Nanobody mutations against a bacterial polymerase nucleotidyl transferase domain-containing protein

A tryptophan on a helix is the most distinctive residue of this site, with a phenylalanine one turn away and charged side chains around it. The target is a bacterial polymerase nucleotidyl transferase domain-containing protein, and the binder is a nanobody. All structures and binding outcomes here were predicted by computer, and none was measured in an experiment.

Target sequence: MSEQDRRILDQFTALVRERFQDARIWAFGSRARGNATWESDFDICIVLGQVDQETDRWIRDIAWEVGFENERVITTVVFDFDQFENGPMSESTLVANVLQEGVAS

Starting nanobody: EVQLVESGGGVVQPGGSLRLSCAASGFPISDDDMYWYRQAAGIERELIASISYDGNTKYVKSVKGRFTISRDNSENTMYLQMNSLRAEDTGLYYCATVIGSPPNYRGGQHWGQGTLVTVSS

Computed backbone of the complex, before any changes:
């Protein structure tokens, strides 16, 4: 993961943790692997204590603001802890990639 | 299936105007952030403007004040009004979107094929 992308990830994380101090956050995908191209999304996984529609919108707003400021398109996937550990997606390729190659913030 | 189709490109003189369209199908544009990129020959695509699902807009410095992004949810179409065009605005213009919701998380942007804008005297 590039130093520029790591700074962007840390900027995003700091904003989320102003409200959700115990949020777990990873970059994943090609930027985490270090083989990103200019077409690559900035993929971020966020795990929170509780997730509802208002929280999801708030995370999306941060991603849009931080992404545009840094000339990145930030994509997000948001789970609560139970969904991440035990939900339908817990055995998915997405969660496996986050856990195997994700860059924790 | 998600599709984005750009149109409205053409040849225009410096100082001229063009209006680009991005027709979307397979999803309602009212639910997603939408983006305009451009690509000059030999250069990577650059993000130039964005409209959030709430209708907030942002522009990079090189186009701010000259370009206006908007959308019409009833037509499922985003627009880019380009005024005071310059030679350096020449390039292929793409629209893009990010569609994300569990379990349908979309890790990638969806792109159109682009529409060519040529600014020449």
């Amino acid at each position: 993961m590039s130093e520029q992308d790591r700074r962007i990830l840390d900027q995003f994380t700091a904003l989320v943790r102003e409200r959700f101090q115990d949020a777990r956050i990873w970059a994943f995908g090609s930027r985490a692997r270090g083989n990103a191209t200019w077409e690559s999304d900035f993929d971020i996984c966020i795990v929170l204590g509780q997730v509802d529609q208002e929280t999801d919108r708030w995370i999306r707003d941060i991603a849009w603001e931080v992404g545009f400021e840094n000339e990145r398109v930030i994509t997000t996937v948001v789970f609560d802890f139970d969904q991440f550990e035990n939900g339908p997606m817990s055995e998915s390729t997405l969660v496996a990639n986050v856990l195997q190659e994700g860059v924790a913030s | 299936e998600v599709q984005l189709v750009e149109s409205g490109g053409g040849v225009v003189q410096p100082g001229g105007s063009l209006r680009l369209s991005c027709a979307a199908s397979g999803f309602p544009i009212s639910d997603d952030d939408m983006y305009w990129y451009r690509q000059a020959a030999g250069i990577e695509r650059e993000l130039i403007a964005s409209i959030s699902y709430d209708g907030n807009t942002k522009y990079v410095k090189s186009v701010k004040g000259r370009f206006t992004i908007s959308r019409d949810n009833s037509e499922n179409t985003m627009y880019l009004q380009m005024n005071s065009l310059r030679a350096e605005d020449t390039g292929l213009y793409y629209c893009a979107t990010v569609i994300g919701s569990p379990p349908n998380y979309r890790g990638g942007q969806h792109w159109g094929q682009g529409t060519l804008v040529t600014v020449s005297s």

Numbering is sequential along each chain, with no antibody scheme applied. In the starting model, target W64 was surrounded by binder D33 and Y35 from CDR1 and S50, S52, N56 and K58 from CDR2. The nanobody's framework touched target F68 and W38, while CDR3 lay against the target strand bearing T75 and V77 and the nearby loops. Each trial was compared with the parent sequence, meaning the best design up to that point.

Trial 1, S50→K/Y53→P/Y105→W, was predicted to be very harmful. In the parent sequence, binder S50 hydrogen-bonded to target W64 and touched F68, binder Y53 lay against target R57 and R60, and binder Y105 met target V77 and L94. The variant could not be placed reliably. A long lysine beside the aromatic rings or a proline in CDR2 could be disruptive, but neither was tested alone.

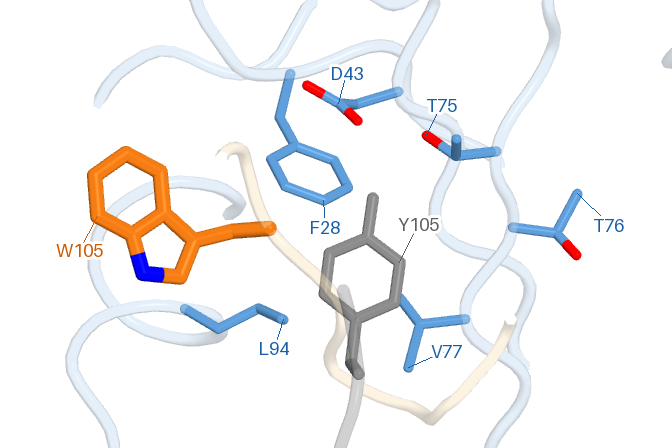
Binder Y105→W overlaid on the parent pose near target T75, V77 and L94, with the old side chain gray, the new one orange and target residues blue. The close-ups each come from a single predicted structure, whose polar contacts are dashed; some don't hold up in repeat predictions, and the text doesn't count them.

Trial 2 made S52→T/Y53→R, and the prediction was strongly harmful. Binder S52 had rested on target W64, next to binder Y53 on target R57 and R60. With no trustworthy model of the new complex, repulsion from placing an arginine beside two others is only a plausible guess.

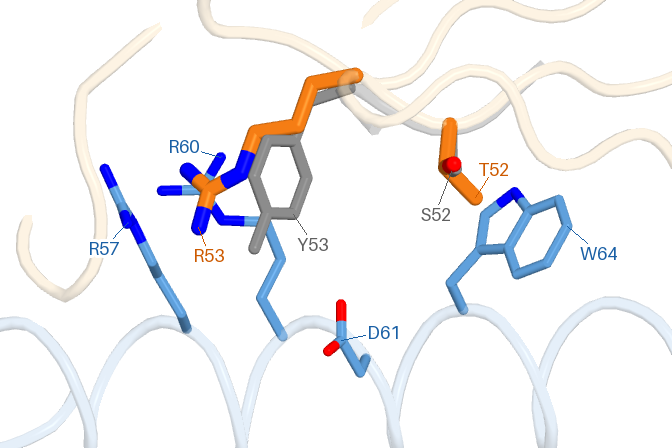
Binder S52→T/Y53→R overlaid on the parent pose, with target R57, R60, D61 and W64.

Trial 3, D54→R, was predicted to be very helpful. This CDR2 aspartate had sat close to target D61, putting two negative charges together. Arginine instead lay against D61 and formed a salt bridge, so the gain probably came from turning repulsion into attraction. The variant became the parent sequence.

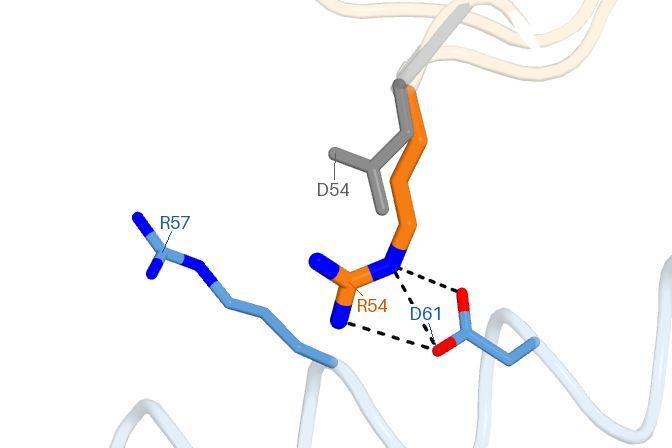
Binder D54→R beside target R57 and D61.

In trial 4, the CDR3 pair Y105→W/Q109→Y was computed to be harmful. Binder Y105 had been hydrogen-bonding to target D43 and T75 and touching V77 and L94, whereas tryptophan only grazed V77. Binder Y109 kept the contact with target V73 but lost the backbone hydrogen bond to D41. Those losses may have outweighed a new contact between binder P103 and target M89.

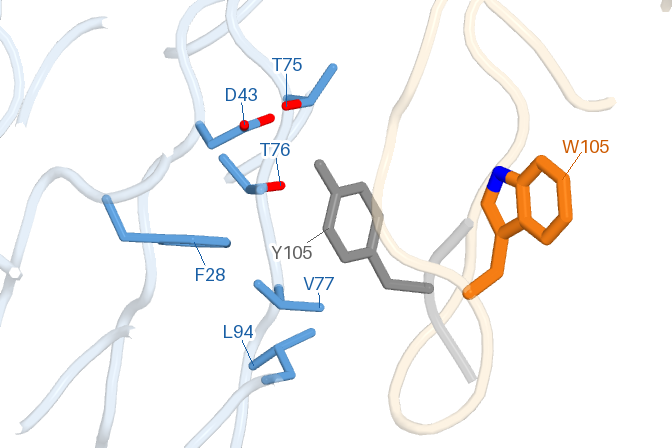
Binder Y105→W among target D43, T75, V77 and L94.

Trial 5 combined T57→R/Y105→N/G108→H and was predicted to be harmless but no improvement, so the parent sequence stayed. Binder position 57 hardly reached target W64 in either form. Binder N105 gave up the tyrosine's hydrogen bonds and packing, and H108 lost a backbone hydrogen bond to target D41. Other CDR3 residues may have compensated: P103 made a backbone hydrogen bond with target V78, N104 touched target F79, and R106 formed a salt bridge with target D43.

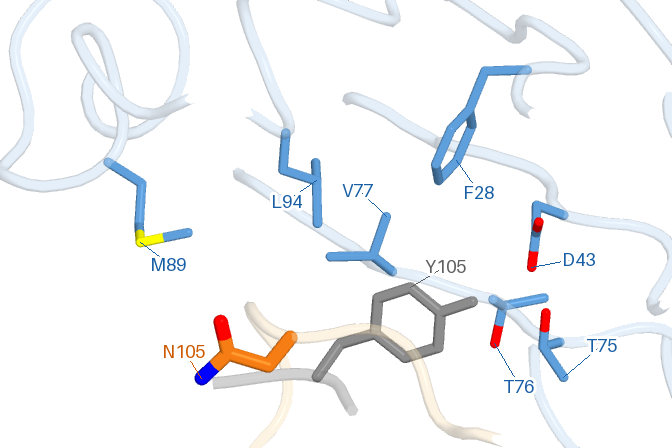
Binder Y105→N with target D43, T75, V77 and L94.

Trial 6, N56→R/G100→Y/Q109→R, came out as helpful in the prediction and was carried forward. Binder R56 stayed on target W64 and added a salt bridge to E65. Binder Y100 reached target R60 and T76, where glycine had made no lasting contact. Binder R109 kept the glutamine's contacts while adding a salt bridge to target D41 and hydrogen bonds to the backbone of E39 and S40. Both arginines found acidic partners, but the credit cannot be divided among the three mutations.

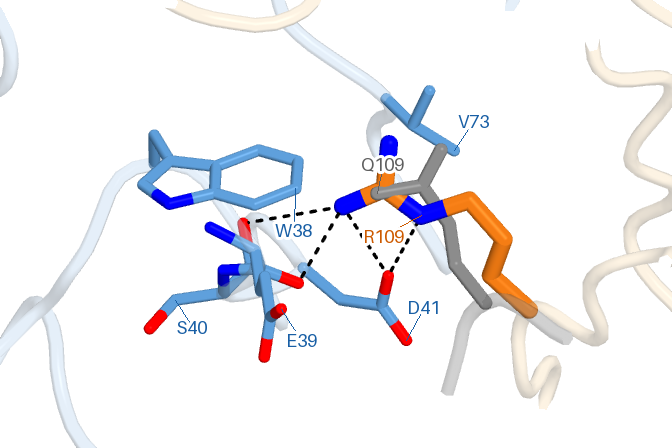
Binder Q109→R beside target E39, S40, D41 and V73.

For trial 7, Y35→V/Y53→N/Y59→N, the predicted effect was severely harmful. Binder Y35 had touched target W64 and V73, while binder Y53 lay on target R57 and R60 and hydrogen-bonded to the R57 backbone. Binder Y59 only brushed target F68. No dependable pose emerged, so lost aromatic packing is a likely but unconfirmed cause.

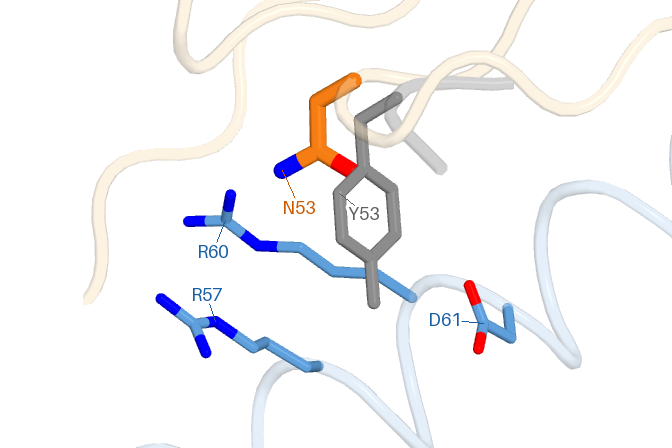
Binder Y53→N with target R57, R60 and D61.

Trial 8 introduced S50→G/Y59→N/G107→R, which was predicted to be harmful. Without its hydroxyl, binder position 50 lost the hydrogen bond to target W64, and it scarcely reached either W64 or F68. Binder R107 lost the glycine's backbone pairing with target T76, and binder K58 came off target E65. Position 59 remained marginal, which points more toward the other two mutations.

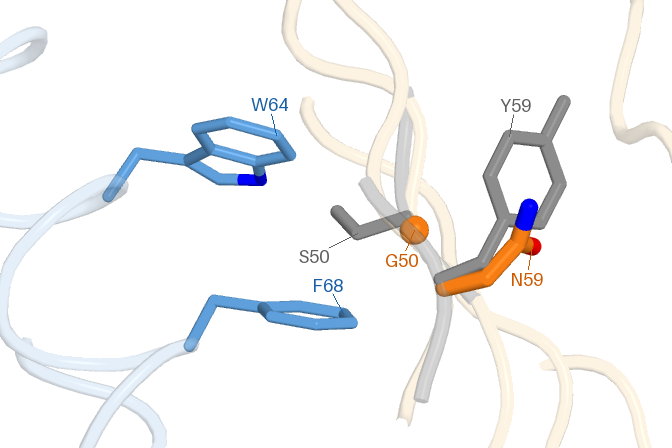
Binder S50→G/Y59→N near target W64 and F68.

Trial 9, D32→Y/S50→L/Y53→Q, was modelled as very harmful. Binder D32 had made only glancing contact with target R60, but binder S50 and Y53 both had hydrogen bonds and close packing on the target helix. Replacing them may have unseated CDR2, although the variant's placement was too uncertain to show this.

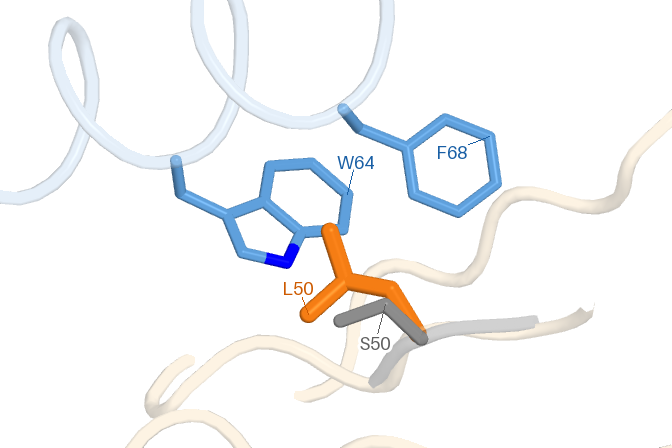
Binder S50→L overlaid on the parent pose beside target W64 and F68.

Trial 10 tested R109→N alone, with a harmful predicted result. The asparagine still touched target D41 and V73 and hydrogen-bonded to the E39 backbone, and binder V98 gained contact with V73. However, the salt bridge to target D41 and the bond to the S40 backbone disappeared. A short, neutral side chain apparently served this acidic loop less well.

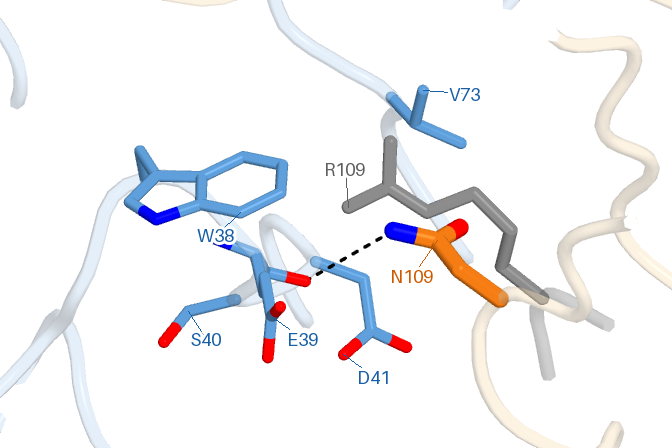
Binder R109→N beside target E39, S40, D41 and V73.

Trial 11, S52→N/N104→F, was predicted to be helpful, and both mutations entered the parent sequence. Binder position 52 rested on target W64 before and after. In CDR3, N104 had only skimmed target V77 and M89, whereas phenylalanine settled against M89. An aromatic ring suits methionine's nonpolar side chain, making this the more visible explanation, though it was not isolated. Binder R54 also came near the like-charged target R57.

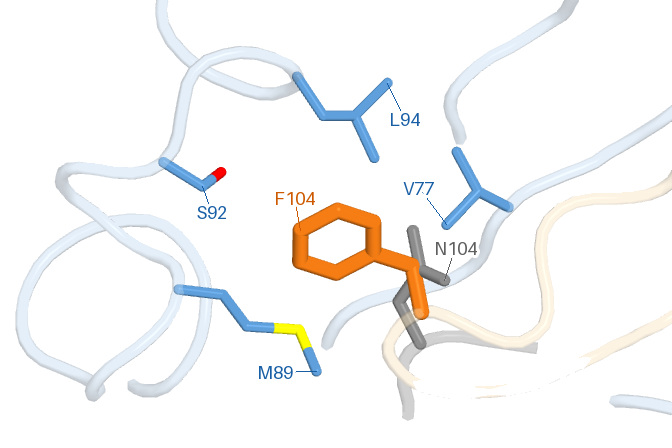
Binder N104→F with target V77, M89, S92 and L94.

In trial 12, D33→G/Y35→F/S50→L proved strongly harmful in the prediction. Binder G33 lost the salt bridge to target R60 and most contact with W64. Binder F35 shifted from target V73 to W64, and binder L50 touched target F68 but no longer engaged W64. Binder Y53 also lost its bond to the target R57 backbone and its packing on R60. New polar contacts from binder D31, D32 and N52 evidently did not make up for this rearrangement along the helix.

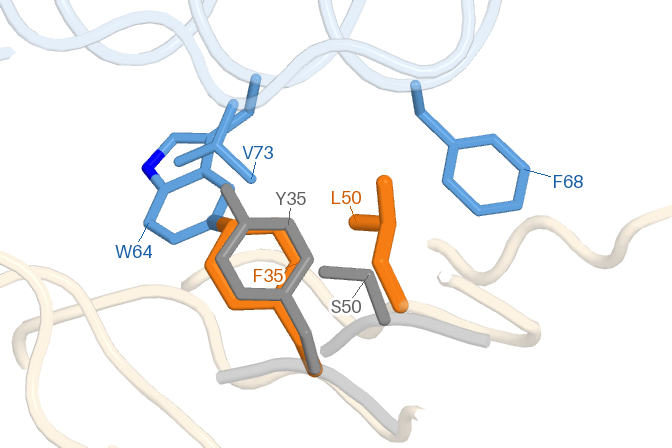
Binder Y35→F/S50→L with target W64, F68 and V73.

Trial 13 made P103→I/F104→N and was computed to be harmful. Binder position 103 had no stable target contact either way, while the return to asparagine at 104 removed the packing on target M89. That supports a role for the ring, although losing proline could also have loosened CDR3.

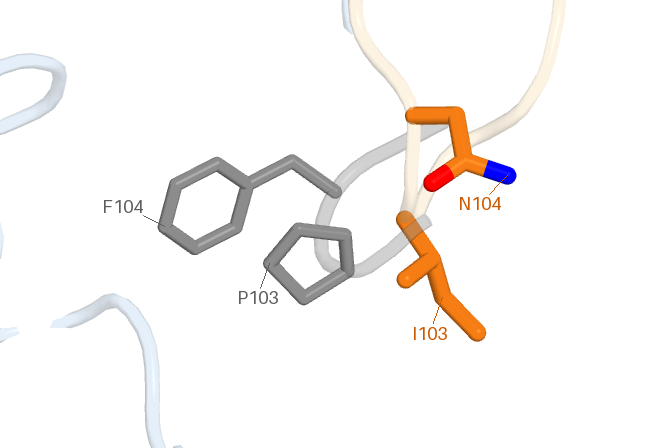
Binder P103→I/F104→N, with the parent binder overlaid on the new pose and no target residue close enough to draw.

The prediction for trial 14, Y100→L/R109→P, was harmful. Leucine preserved binder position 100's contact with target R60. Proline at 109 touched target D41 but lost the salt bridge, the hydrogen bonds to E39 and S40 and the packing on V73, making it the likelier cause.

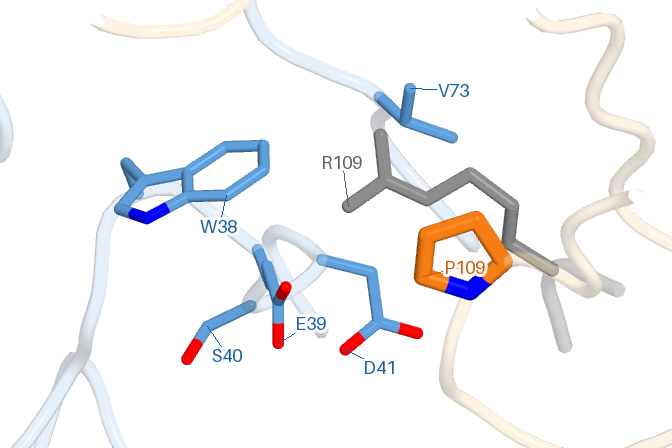
Binder R109→P beside target E39, S40, D41 and V73.

Trial 15, N52→D/R54→L, was predicted to be harmful. Binder D52 stayed on target W64 but brought negative charge near D61, while binder L54 lost the salt bridge to D61 and found no steady partner. Binder Y53 also lost its bond to the target R57 backbone. Although binder R56 picked up a bridge to D61, the result fits the charge preference inferred from trial 3.

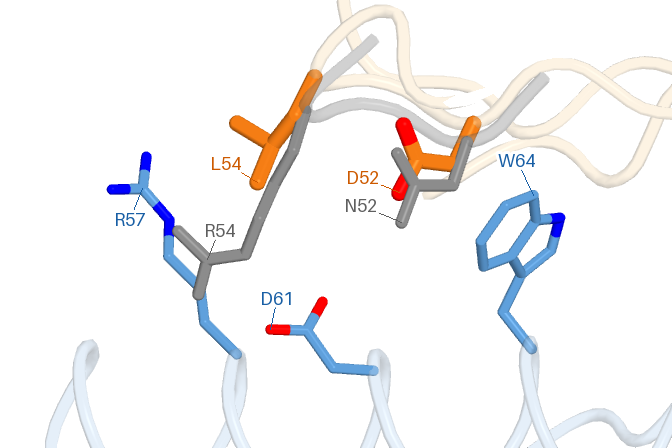
Binder N52→D/R54→L with target R57, D61 and W64.

Trial 16 brought in F104→Y/G108→Y/R109→Q, which was modelled as harmless, leaving things about level and the parent sequence unchanged. Binder Y104 kept target M89 and added F79, while binder Y108 only grazed target D41 and T75. Binder Q109 lost the arginine's salt bridge and its bonds to target E39 and S40, but kept V73 and made a backbone hydrogen bond to D41. Arginine was therefore replaceable in this combination, perhaps because gains offset losses.

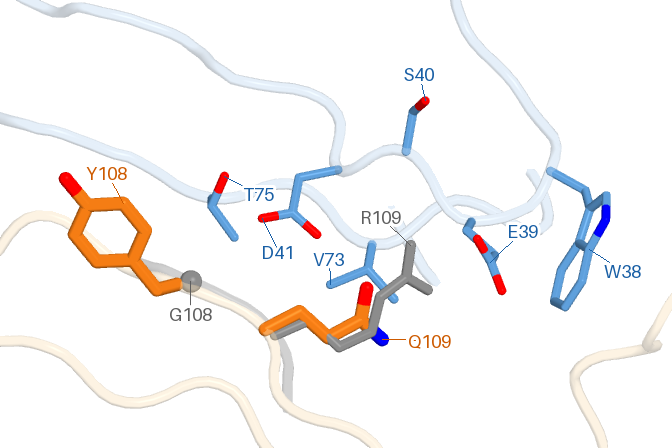
Binder G108→Y/R109→Q near target E39, S40, D41, V73 and T75.

Trial 17, N52→Y/Y59→W, had a harmful predicted effect. Binder Y52 actually gained contacts, spreading over target R60, D61 and W64 and hydrogen-bonding to D61. Its neighbor Y53, however, lost hydrogen bonds to target R57 and D61, suggesting that the larger residue competed with it. Binder W59, like the tyrosine before it, hardly met target F68.

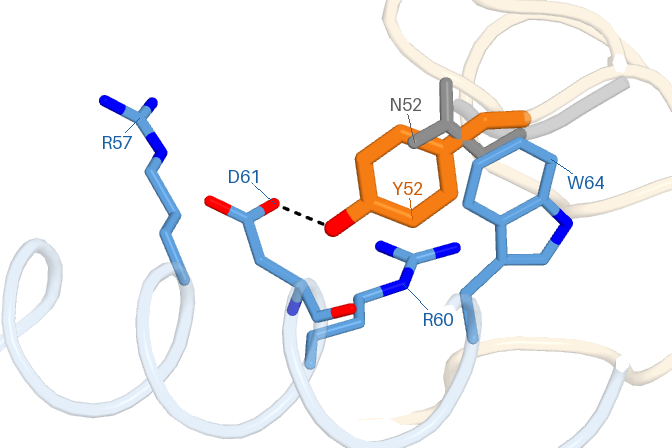
Binder N52→Y among target R57, R60, D61 and W64.

In trial 18, N52→F/K58→Y was predicted to be highly harmful. Binder N52 had touched target W64, and binder K58 had stretched across target W64, E65 and F68. Two added rings may have crowded this patch, but there was no reliable pose to check that against.

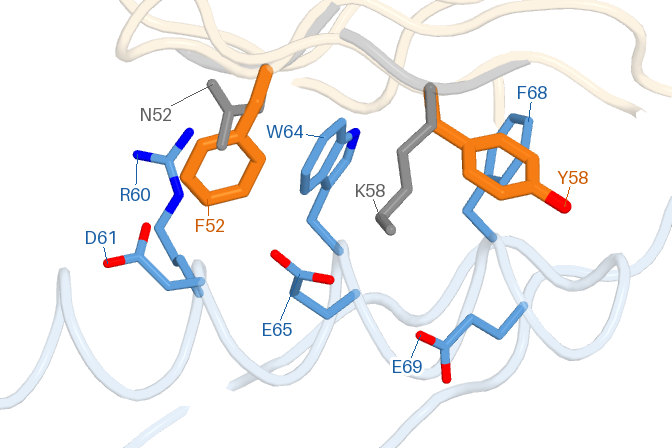
Binder N52→F/K58→Y overlaid on the parent pose, with target D61, W64, E65 and F68.

The best design overall was the one from trial 11, carrying S52→N/D54→R/N56→R/G100→Y/N104→F/Q109→R. It was predicted to be far better than the starting nanobody, and its interface was modelled with confidence.

Final nanobody: EVQLVESGGGVVQPGGSLRLSCAASGFPISDDDMYWYRQAAGIERELIASINYRGRTKYVKSVKGRFTISRDNSENTMYLQMNSLRAEDTGLYYCATVIYSPPFYRGGRHWGQGTLVTVSS

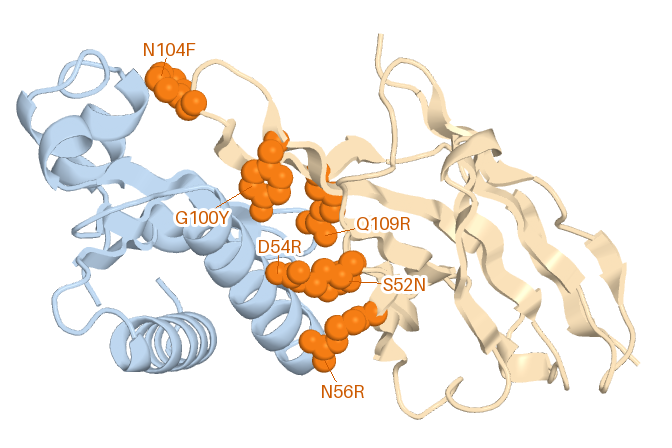
The whole final complex, with the target pale blue, the binder pale orange and side chains that differ from the start as orange spheres.

The predictions favor a binder that fits closely around target W64 and F68, using a small hydrogen-bonding serine at 50 and a compact residue such as asparagine at 52, supported by D33, L47, K58 and V60. Binder Y53 covered target R57 and R60, and binder Y35 met target V73. Every variant that replaced S50 or Y53 fared worse, though always alongside other mutations.

They also favor positive charge facing the target's acids. The clearest case was binder R54 against target D61, followed by R109 against target D41, where glutamine was tolerated in one combination. Binder R56 against target E65 fits the pattern but was never isolated. In CDR3, an aromatic residue at 104, either phenylalanine or tyrosine, appeared to suit target M89.

The predictions argue against acidic side chains near target D61, bulky replacements at binder positions 50 and 52, and asparagine or proline at 109. Extra contacts at one position also deserve caution when they cost a neighboring residue its hydrogen bonds.